Biochemist: The target is an HU family DNA-binding protein from Vibrio, with this sequence: MAVYNIRYLDKEKETIKSETVYMRSLGVAKASATTQATENTFKIEISDVVDKLLAFRYATGKWDEELIKTEKGNEMNRKELVDQIAEKADINKKEADAALKAIIDGITTTLADG

The starting minibinder is: SSPALKEILYSFLDNRFENVSLKKREKALEDAIQDLSEVIEEVRDNPRARERLQEMRDILIDYRAEVIAAMQQ

This is the structural model for those sequences.
């Protein structure tokens, strides 16, 4: 069980509503946010109790998870991180995605074992 | 190995391990290294890709070594 802060933003990036929920997992929080989104919701952001961004999605998109913060405070999602890895490692995006997925899956499984 | 690649992977790992104990970080890195090794074996017919992915794995190994060193303090 954990506390999640959920923000619903319009296309002008203004908060339509926000809520604080106590839920079993991030996956449950994502499902709740999807159900609770209003018709004018453009983006949903889910943060932890200290407002660290955990996941976001656009109204028409899939959930993405914030994976890295830059010095400018910008968040980098999985697709952006794959692009950066592909560029810095000089490999194609398919290879970078497979590598990042393997790393994330290994970490996620271990951290889930509590 | 590219210093820019190391920097981005370290930043990713630092963010992912926020509020995670050193012991759990070490175990998670062991598992991530193993999973990445399996990806490397799947591309063995592409020597360039294999070499680049081995560099990524070496960066994870370096990160794990730093975690182990911190546990000994």
């Amino acid at each position: 069980m954990a506390v999640y802060n959920i923000r619903y933003l319009d296309k002008e990036k203004e908060t339509i509503k926000s809520e604080t929920v106590y839920m079993r997992s991030l996956g449950v929080a994502k499902a709740s946010a999807t159900t609770q989104a209003t018709e004018n919701t453009f983006k949903i952001e889910i943060s932890d109790v200290v407002d660290k961004l955990l996941a976001f999605r656009y109204a028409t998109g899939k959930w993405d998870e914030e994976l890295i913060k830059t010095e400018k405070g910008n968040e980098m999602n999985r697709k952006e991180l794959v692009d950066q890895i592909a560029e810095k490692a000089d490999i194609n995006k398919k290879e970078a995605d497979a590598a990042l997925k393997a790393i994330i899956d290994g970490i996620t499984t271990t951290l889930a074992d509590g | 190995s590219s210093p820019a690649l190391k920097e981005i992977l370290y930043s990713f790992l630092d963010n992912r391990f926020e509020n995670v104990s050193l012991k759990k970080r070490e175990k998670a890195l062991e598992d991530a290294i193993q999973d990445l090794s399996e990806v490397i074996e799947e591309v063995r017919d592409n020597p360039r890709a294999r070499e680049r992915l081995q560099e990524m794995r070496d960066i994870l190994i370096d990160y794990r070594a730093e975690v182990i060193a911190a546990m000994q303090q």

Structural biologist: All the structures and outcomes here are computed predictions, and none has been confirmed by experiment.

Biochemist: What does Ala4Phe, in the binder's first helix, do?

Structural biologist: By the model, this mutant is less likely to bind than the start, which remains the incumbent, our best design so far. Both side chains rest against target Lys88, and binder Arg52 gains a contact with target Ala89. The contacts don't explain the decline, though the ring may be too bulky here.

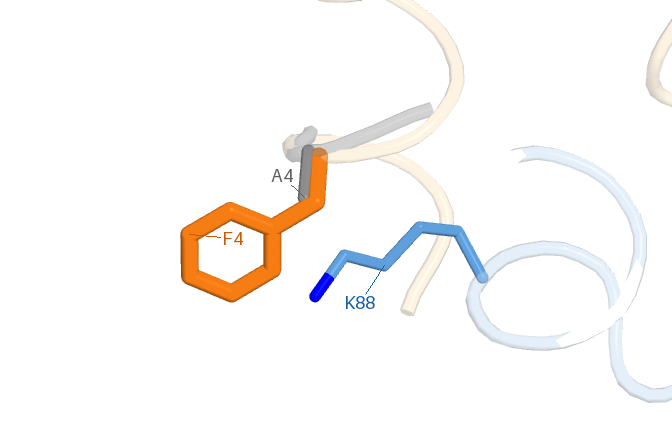
Ala4Phe beside target Lys88, with the old side chain in gray, the new one in orange and target residues in blue. These views use one predicted model apiece and draw its polar contacts as dashes; only those that persist from model to model count as bonds in the text.

Biochemist: And Phe12Trp, further along that helix?

Structural biologist: Predicted binding becomes less likely, so Phe12 stays. It nestles against target Leu81, Leu100 and Ile104, whereas the mutant cannot be placed reliably. I infer that this hydrophobic patch fits a phenyl ring better than the larger indole.

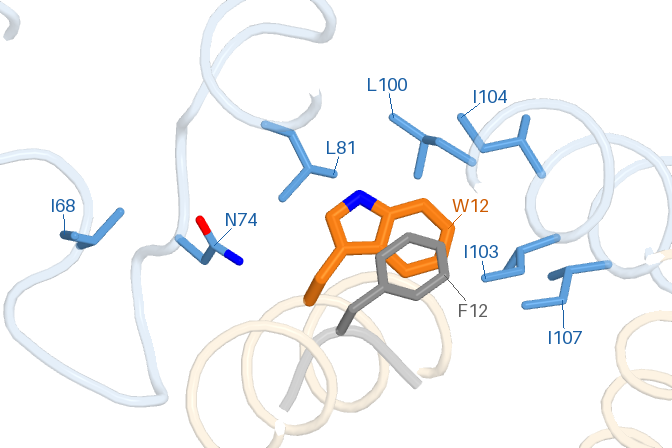
Phe12Trp with target residues including Leu81, Leu100 and Ile104.

Biochemist: How about Asn15Arg in the first helix with Ala28Met in the second?

Structural biologist: The model finds that mutant far less likely to bind, and it is dropped. In the incumbent, Asn15 hydrogen-bonds to the backbone of target Leu67, and Ala28 lies against target Ile107 and Thr110. The mutant's binding mode is uncertain, and either replacement could be responsible.

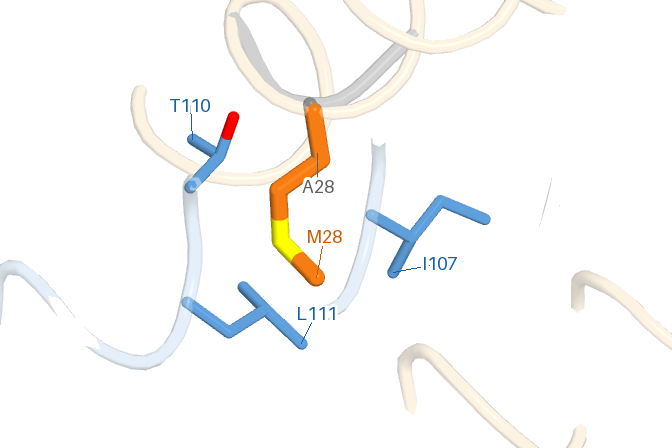
Ala28Met with target Ile107, Thr110 and Leu111.

Biochemist: What if Ala28Trp comes with Glu18Trp, in the binder's first loop?

Structural biologist: Again binding is computed to be far less likely, and neither is kept. Binder Glu18 has no steady partner on the target, and no dependable complex emerges for the mutant. Both pairs that enlarge Ala28 fare badly, suggesting little room beside target Ile107 and Thr110, but neither isolates that position.

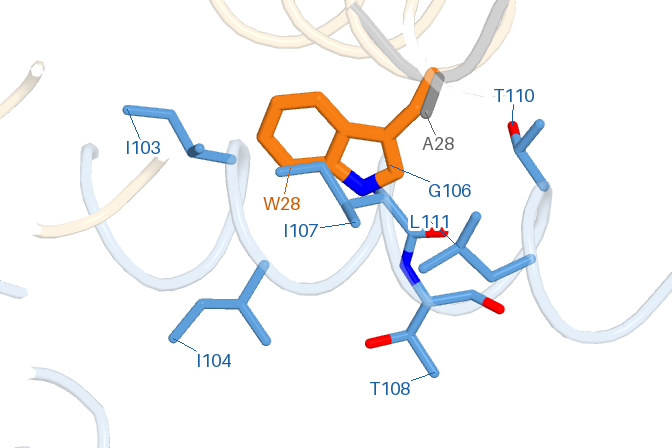
Ala28Trp amid target residues including Ile103, Ile107 and Thr110.

Biochemist: What comes of Phe12Leu plus Ala32Arg, in the second helix?

Structural biologist: The pair is far less likely to bind, by the model, so the incumbent stands. Leucine offers less surface to the patch around target Leu100, while arginine puts a long, charged side chain where binder Ala32 meets target Ile103. Either might disrupt hydrophobic packing, but there is no trustworthy structure to show it.

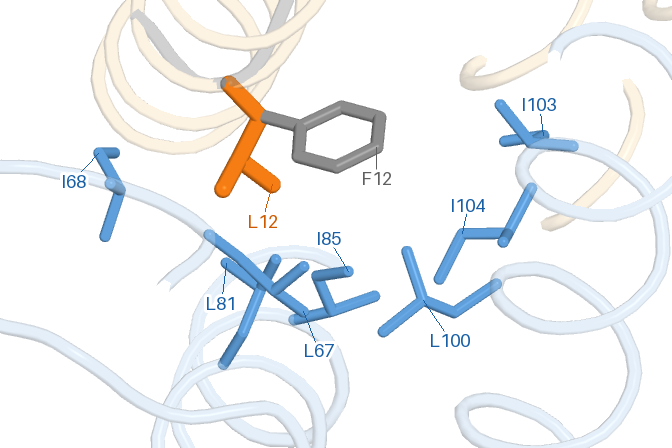
Phe12Leu with target residues including Leu81, Ile85, Leu100 and Ile104.

Biochemist: And Leu5Phe alone, in the first helix?

Structural biologist: That makes predicted binding far less likely, and leucine is retained. Binder Leu5 fits against target Lys88 and Ala89, and with phenylalanine the model settles on no clear arrangement. Both residues are hydrophobic, so shape probably matters here.

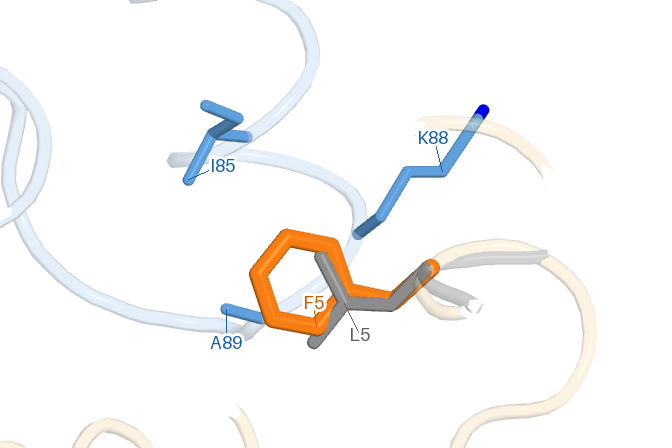
Leu5Phe beside target Ile85, Lys88 and Ala89.

Biochemist: What about Ala49Val, in the third helix?

Structural biologist: The model rates it more likely to bind, and it becomes the incumbent. Alanine only grazes target Glu95, whereas valine packs against it, although binder Val39 loses its contact with target Ala98. Valine's extra methyl groups plausibly fill a gap along the nonpolar part of the glutamate.

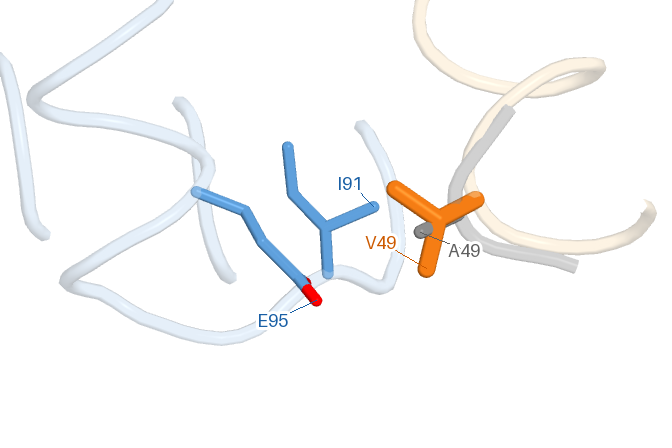
Ala49Val near target Ile91 and Glu95.

Biochemist: On that background, how does Leu5Arg fare?

Structural biologist: It is predicted to be far less likely to bind and is set aside. The incumbent's Leu5 touches target Ile85, Lys88 and Ala89, while the mutant has no reliable placement. Arginine would bring positive charge into nonpolar packing beside a lysine. With phenylalanine also disfavored, the site seems to suit a medium-sized aliphatic side chain.

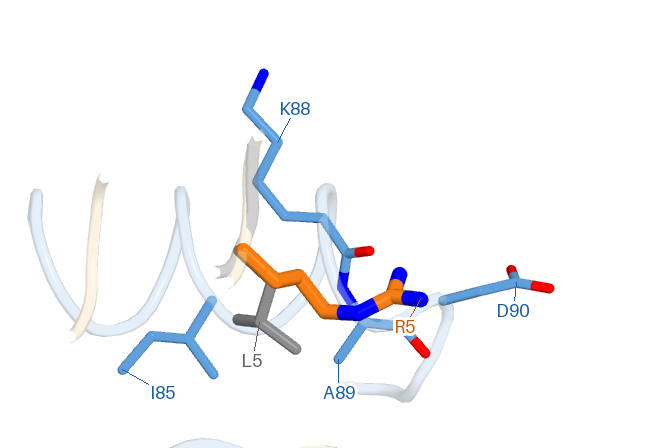
Leu5Arg with target Ile85, Lys88, Ala89 and Asp90.

Biochemist: What happens with Ala4Ser?

Structural biologist: Binding is about as likely as before, by the model, so alanine stays. The binder shifts, and its residue 4 gives up steady contact with target Lys88, while binder Ser2 gains a hydrogen bond to that lysine. The loss and gain may offset each other.

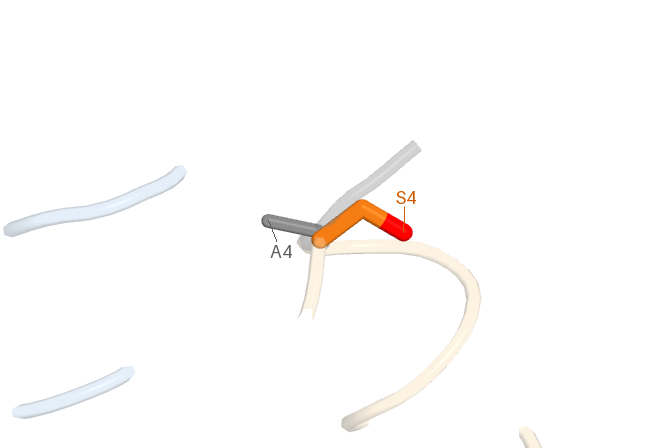
Ala4Ser, with no target residue near enough to be drawn.

Biochemist: And Ala4Arg?

Structural biologist: This mutant is computed to be far less likely to bind and is discarded. Like alanine, arginine contacts target Lys88, but it brings two positive charges together, and the binder moves. Taking phenylalanine, serine and arginine together, I infer that the position favors a small residue, with repulsion adding to the cost of bulk.

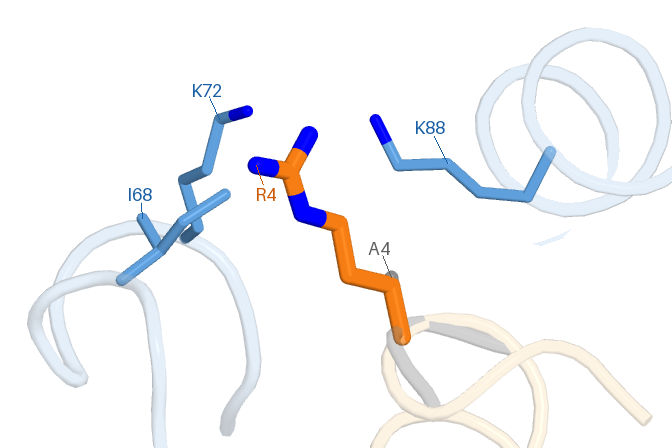
Ala4Arg with target Ile68, Lys72 and Lys88.

Biochemist: What does Asp31Arg do in the second helix?

Structural biologist: It makes binding more likely, by the model, and joins Val49 in the incumbent. Aspartate lies against target Gly106 and hydrogen-bonds to target Thr110, while arginine keeps only the glycine contact. Binder Lys27 also loses touch with Thr110, and binder Asp35 loses its hydrogen bond to the Gly106 backbone. Those losses don't explain the gain.

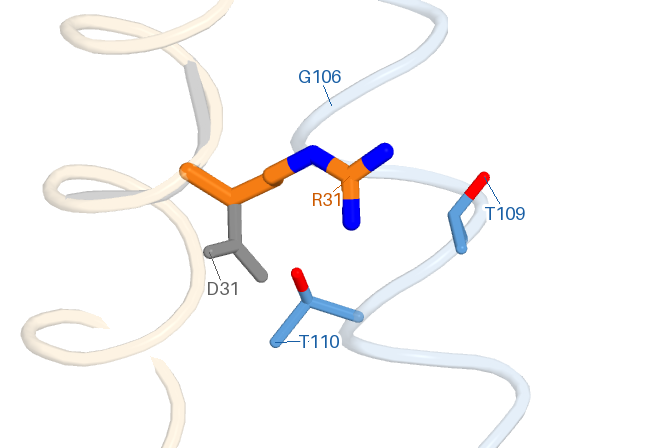
Asp31Arg beside target Gly106, Thr109 and Thr110.

Biochemist: How about Arg16Met in the first helix with Asp35Asn in the second?

Structural biologist: Together they yield a mutant predicted to be more likely to bind, and both are carried forward. Methionine keeps arginine's contact with target Ile107. Asparagine keeps aspartate's contact with target Ala102 and adds a hydrogen bond to its backbone, as the binder repositions. A nonpolar side chain should suit isoleucine, and an amide can donate a hydrogen bond to a carbonyl, but neither replacement can be credited alone.

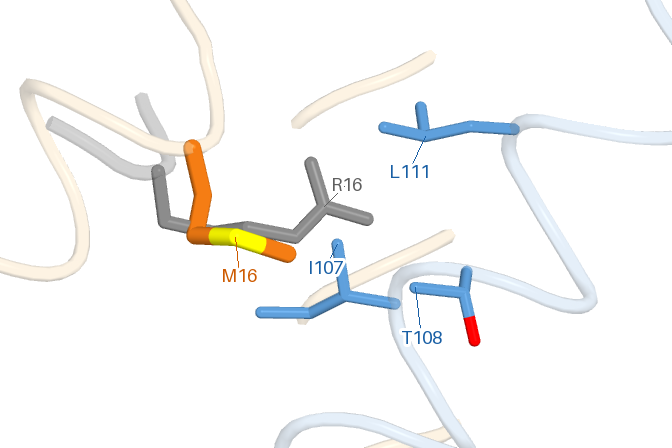
Arg16Met with target Ile107, Thr108 and Leu111.

Biochemist: And Ser11Arg with Glu42Ser, again in the first and second helices?

Structural biologist: The modelled likelihood of binding is essentially unchanged, so neither is adopted. In the incumbent, neither position has a steady target contact. Arg11 reaches target Asn74 in a shifted complex, and Ser42 remains without a partner. An added contact evidently need not improve a design.

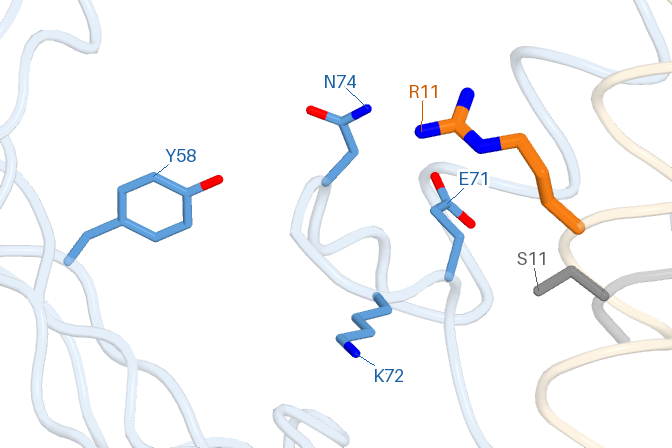
Ser11Arg with target Tyr58, Glu71, Lys72 and Asn74.

Biochemist: What about Lys27Arg, in the second helix?

Structural biologist: The model calls it about equally likely to bind, and lysine stays. In the current incumbent, Lys27 is back against target Thr110, which arginine merely brushes as the binder shifts. That contact seems to matter little, at least while the positive charge is preserved.

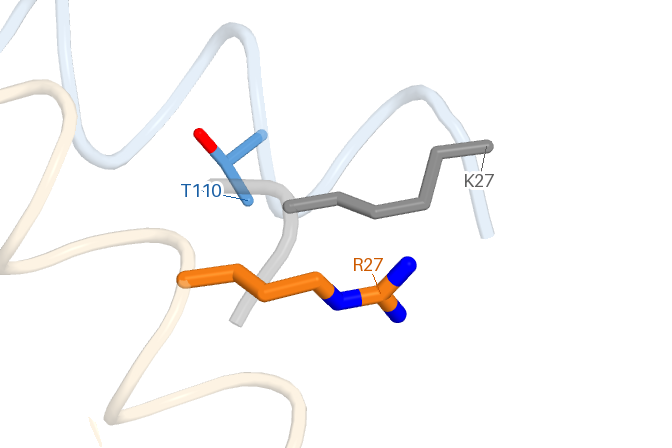
Lys27Arg beside target Thr110.

Biochemist: And Lys24Met with Glu30Asp, in the same helix?

Structural biologist: Predicted binding is neither clearly more nor less likely, and the incumbent holds. Binder Lys24 contacts target Leu111 and Gly114 and hydrogen-bonds to the Gly114 backbone. Methionine loses that bond, keeps both contacts and adds target Thr110, perhaps an even trade. Binder residue 30 makes no steady target contact in either form.

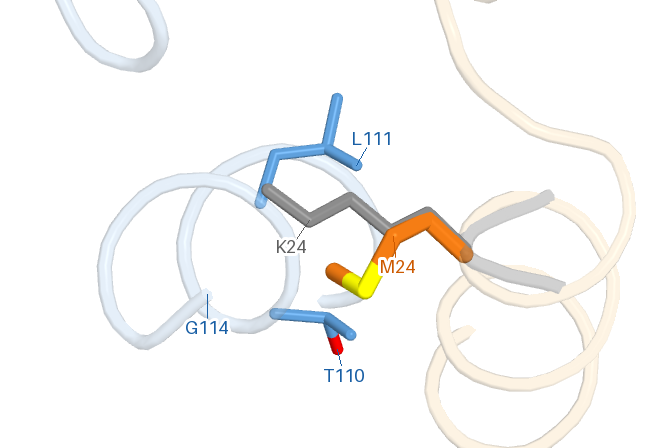
Lys24Met with target Thr110, Leu111 and Gly114.

Biochemist: What follows from Glu7Tyr and Leu9Ala, both in the first helix?

Structural biologist: The mutant is less likely to bind, by the model, and is not kept. Binder Glu7 only skims target Tyr58, Gly61 and Lys62. In a shifted complex, tyrosine hydrogen-bonds to target Glu45 and rests on target Leu53 and Phe56, while Ala9 loses leucine's faint contact with target Ile85. Binder Asp14 now meets target Tyr58, and binder Lys6 forms a salt bridge with target Asp64 but approaches target Lys62. That repulsion or the loss of leucine's bulk might outweigh the new contacts, but the two replacements can't be separated.

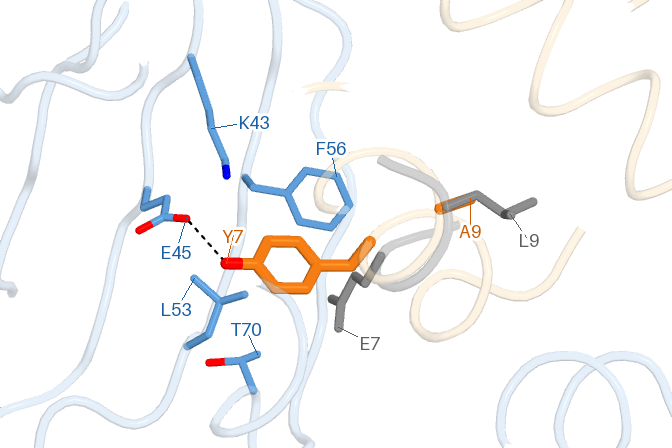
Glu7Tyr and Leu9Ala with target residues including Glu45, Leu53 and Phe56.

Biochemist: Which design comes out best overall?

Structural biologist: The one carrying Arg16Met, Asp31Arg, Asp35Asn and Ala49Val. It is predicted to be far more likely to bind than the start, with a confidently modelled interface. Its sequence is: SSPALKEILYSFLDNMFENVSLKKREKALERAIQNLSEVIEEVRDNPRVRERLQEMRDILIDYRAEVIAAMQQ

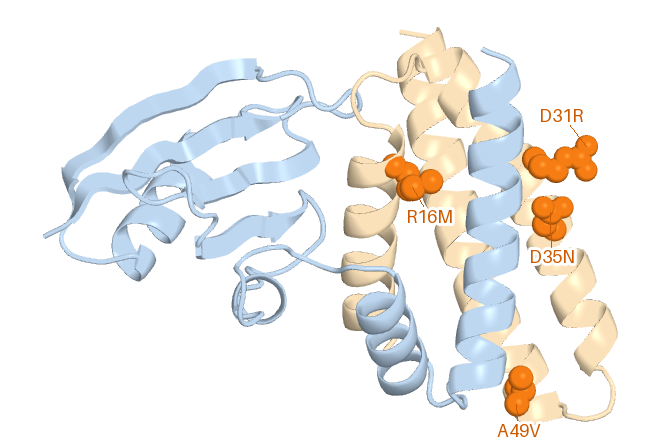
The whole final complex, with the target in pale blue, the binder in pale orange and side chains that differ from the start as orange spheres.

Biochemist: So what does this target want from a binder?

Structural biologist: The predictions favor closely fitted, mostly nonpolar packing along the target's helices. From the binder's first helix, that means leucine at 5 against target Ile85, Lys88 and Ala89, phenylalanine at 12 against target Leu81, Leu100 and Ile104, and a small residue at 4. Valine is preferred to alanine at binder position 49, beside target Glu95, and arginine to aspartate at 31, beside target Gly106. Binder Met16 on target Ile107 and binder Asn35, bonded to the backbone of target Ala102, are favored as a pair. Binder Ile8, Phe17, Val20, Leu36, Arg52, Met56 and Leu60 also line the interface, though no mutant tests them, while positions 24 and 27 tolerate the replacements tried.

The predictions argue against bulk at binder position 4, larger rings at 5 or 12, and arginine at 4 or 5, next to target Lys88. Keeping binder Ala28 and Ala32 small also looks prudent, although that evidence comes only from paired replacements.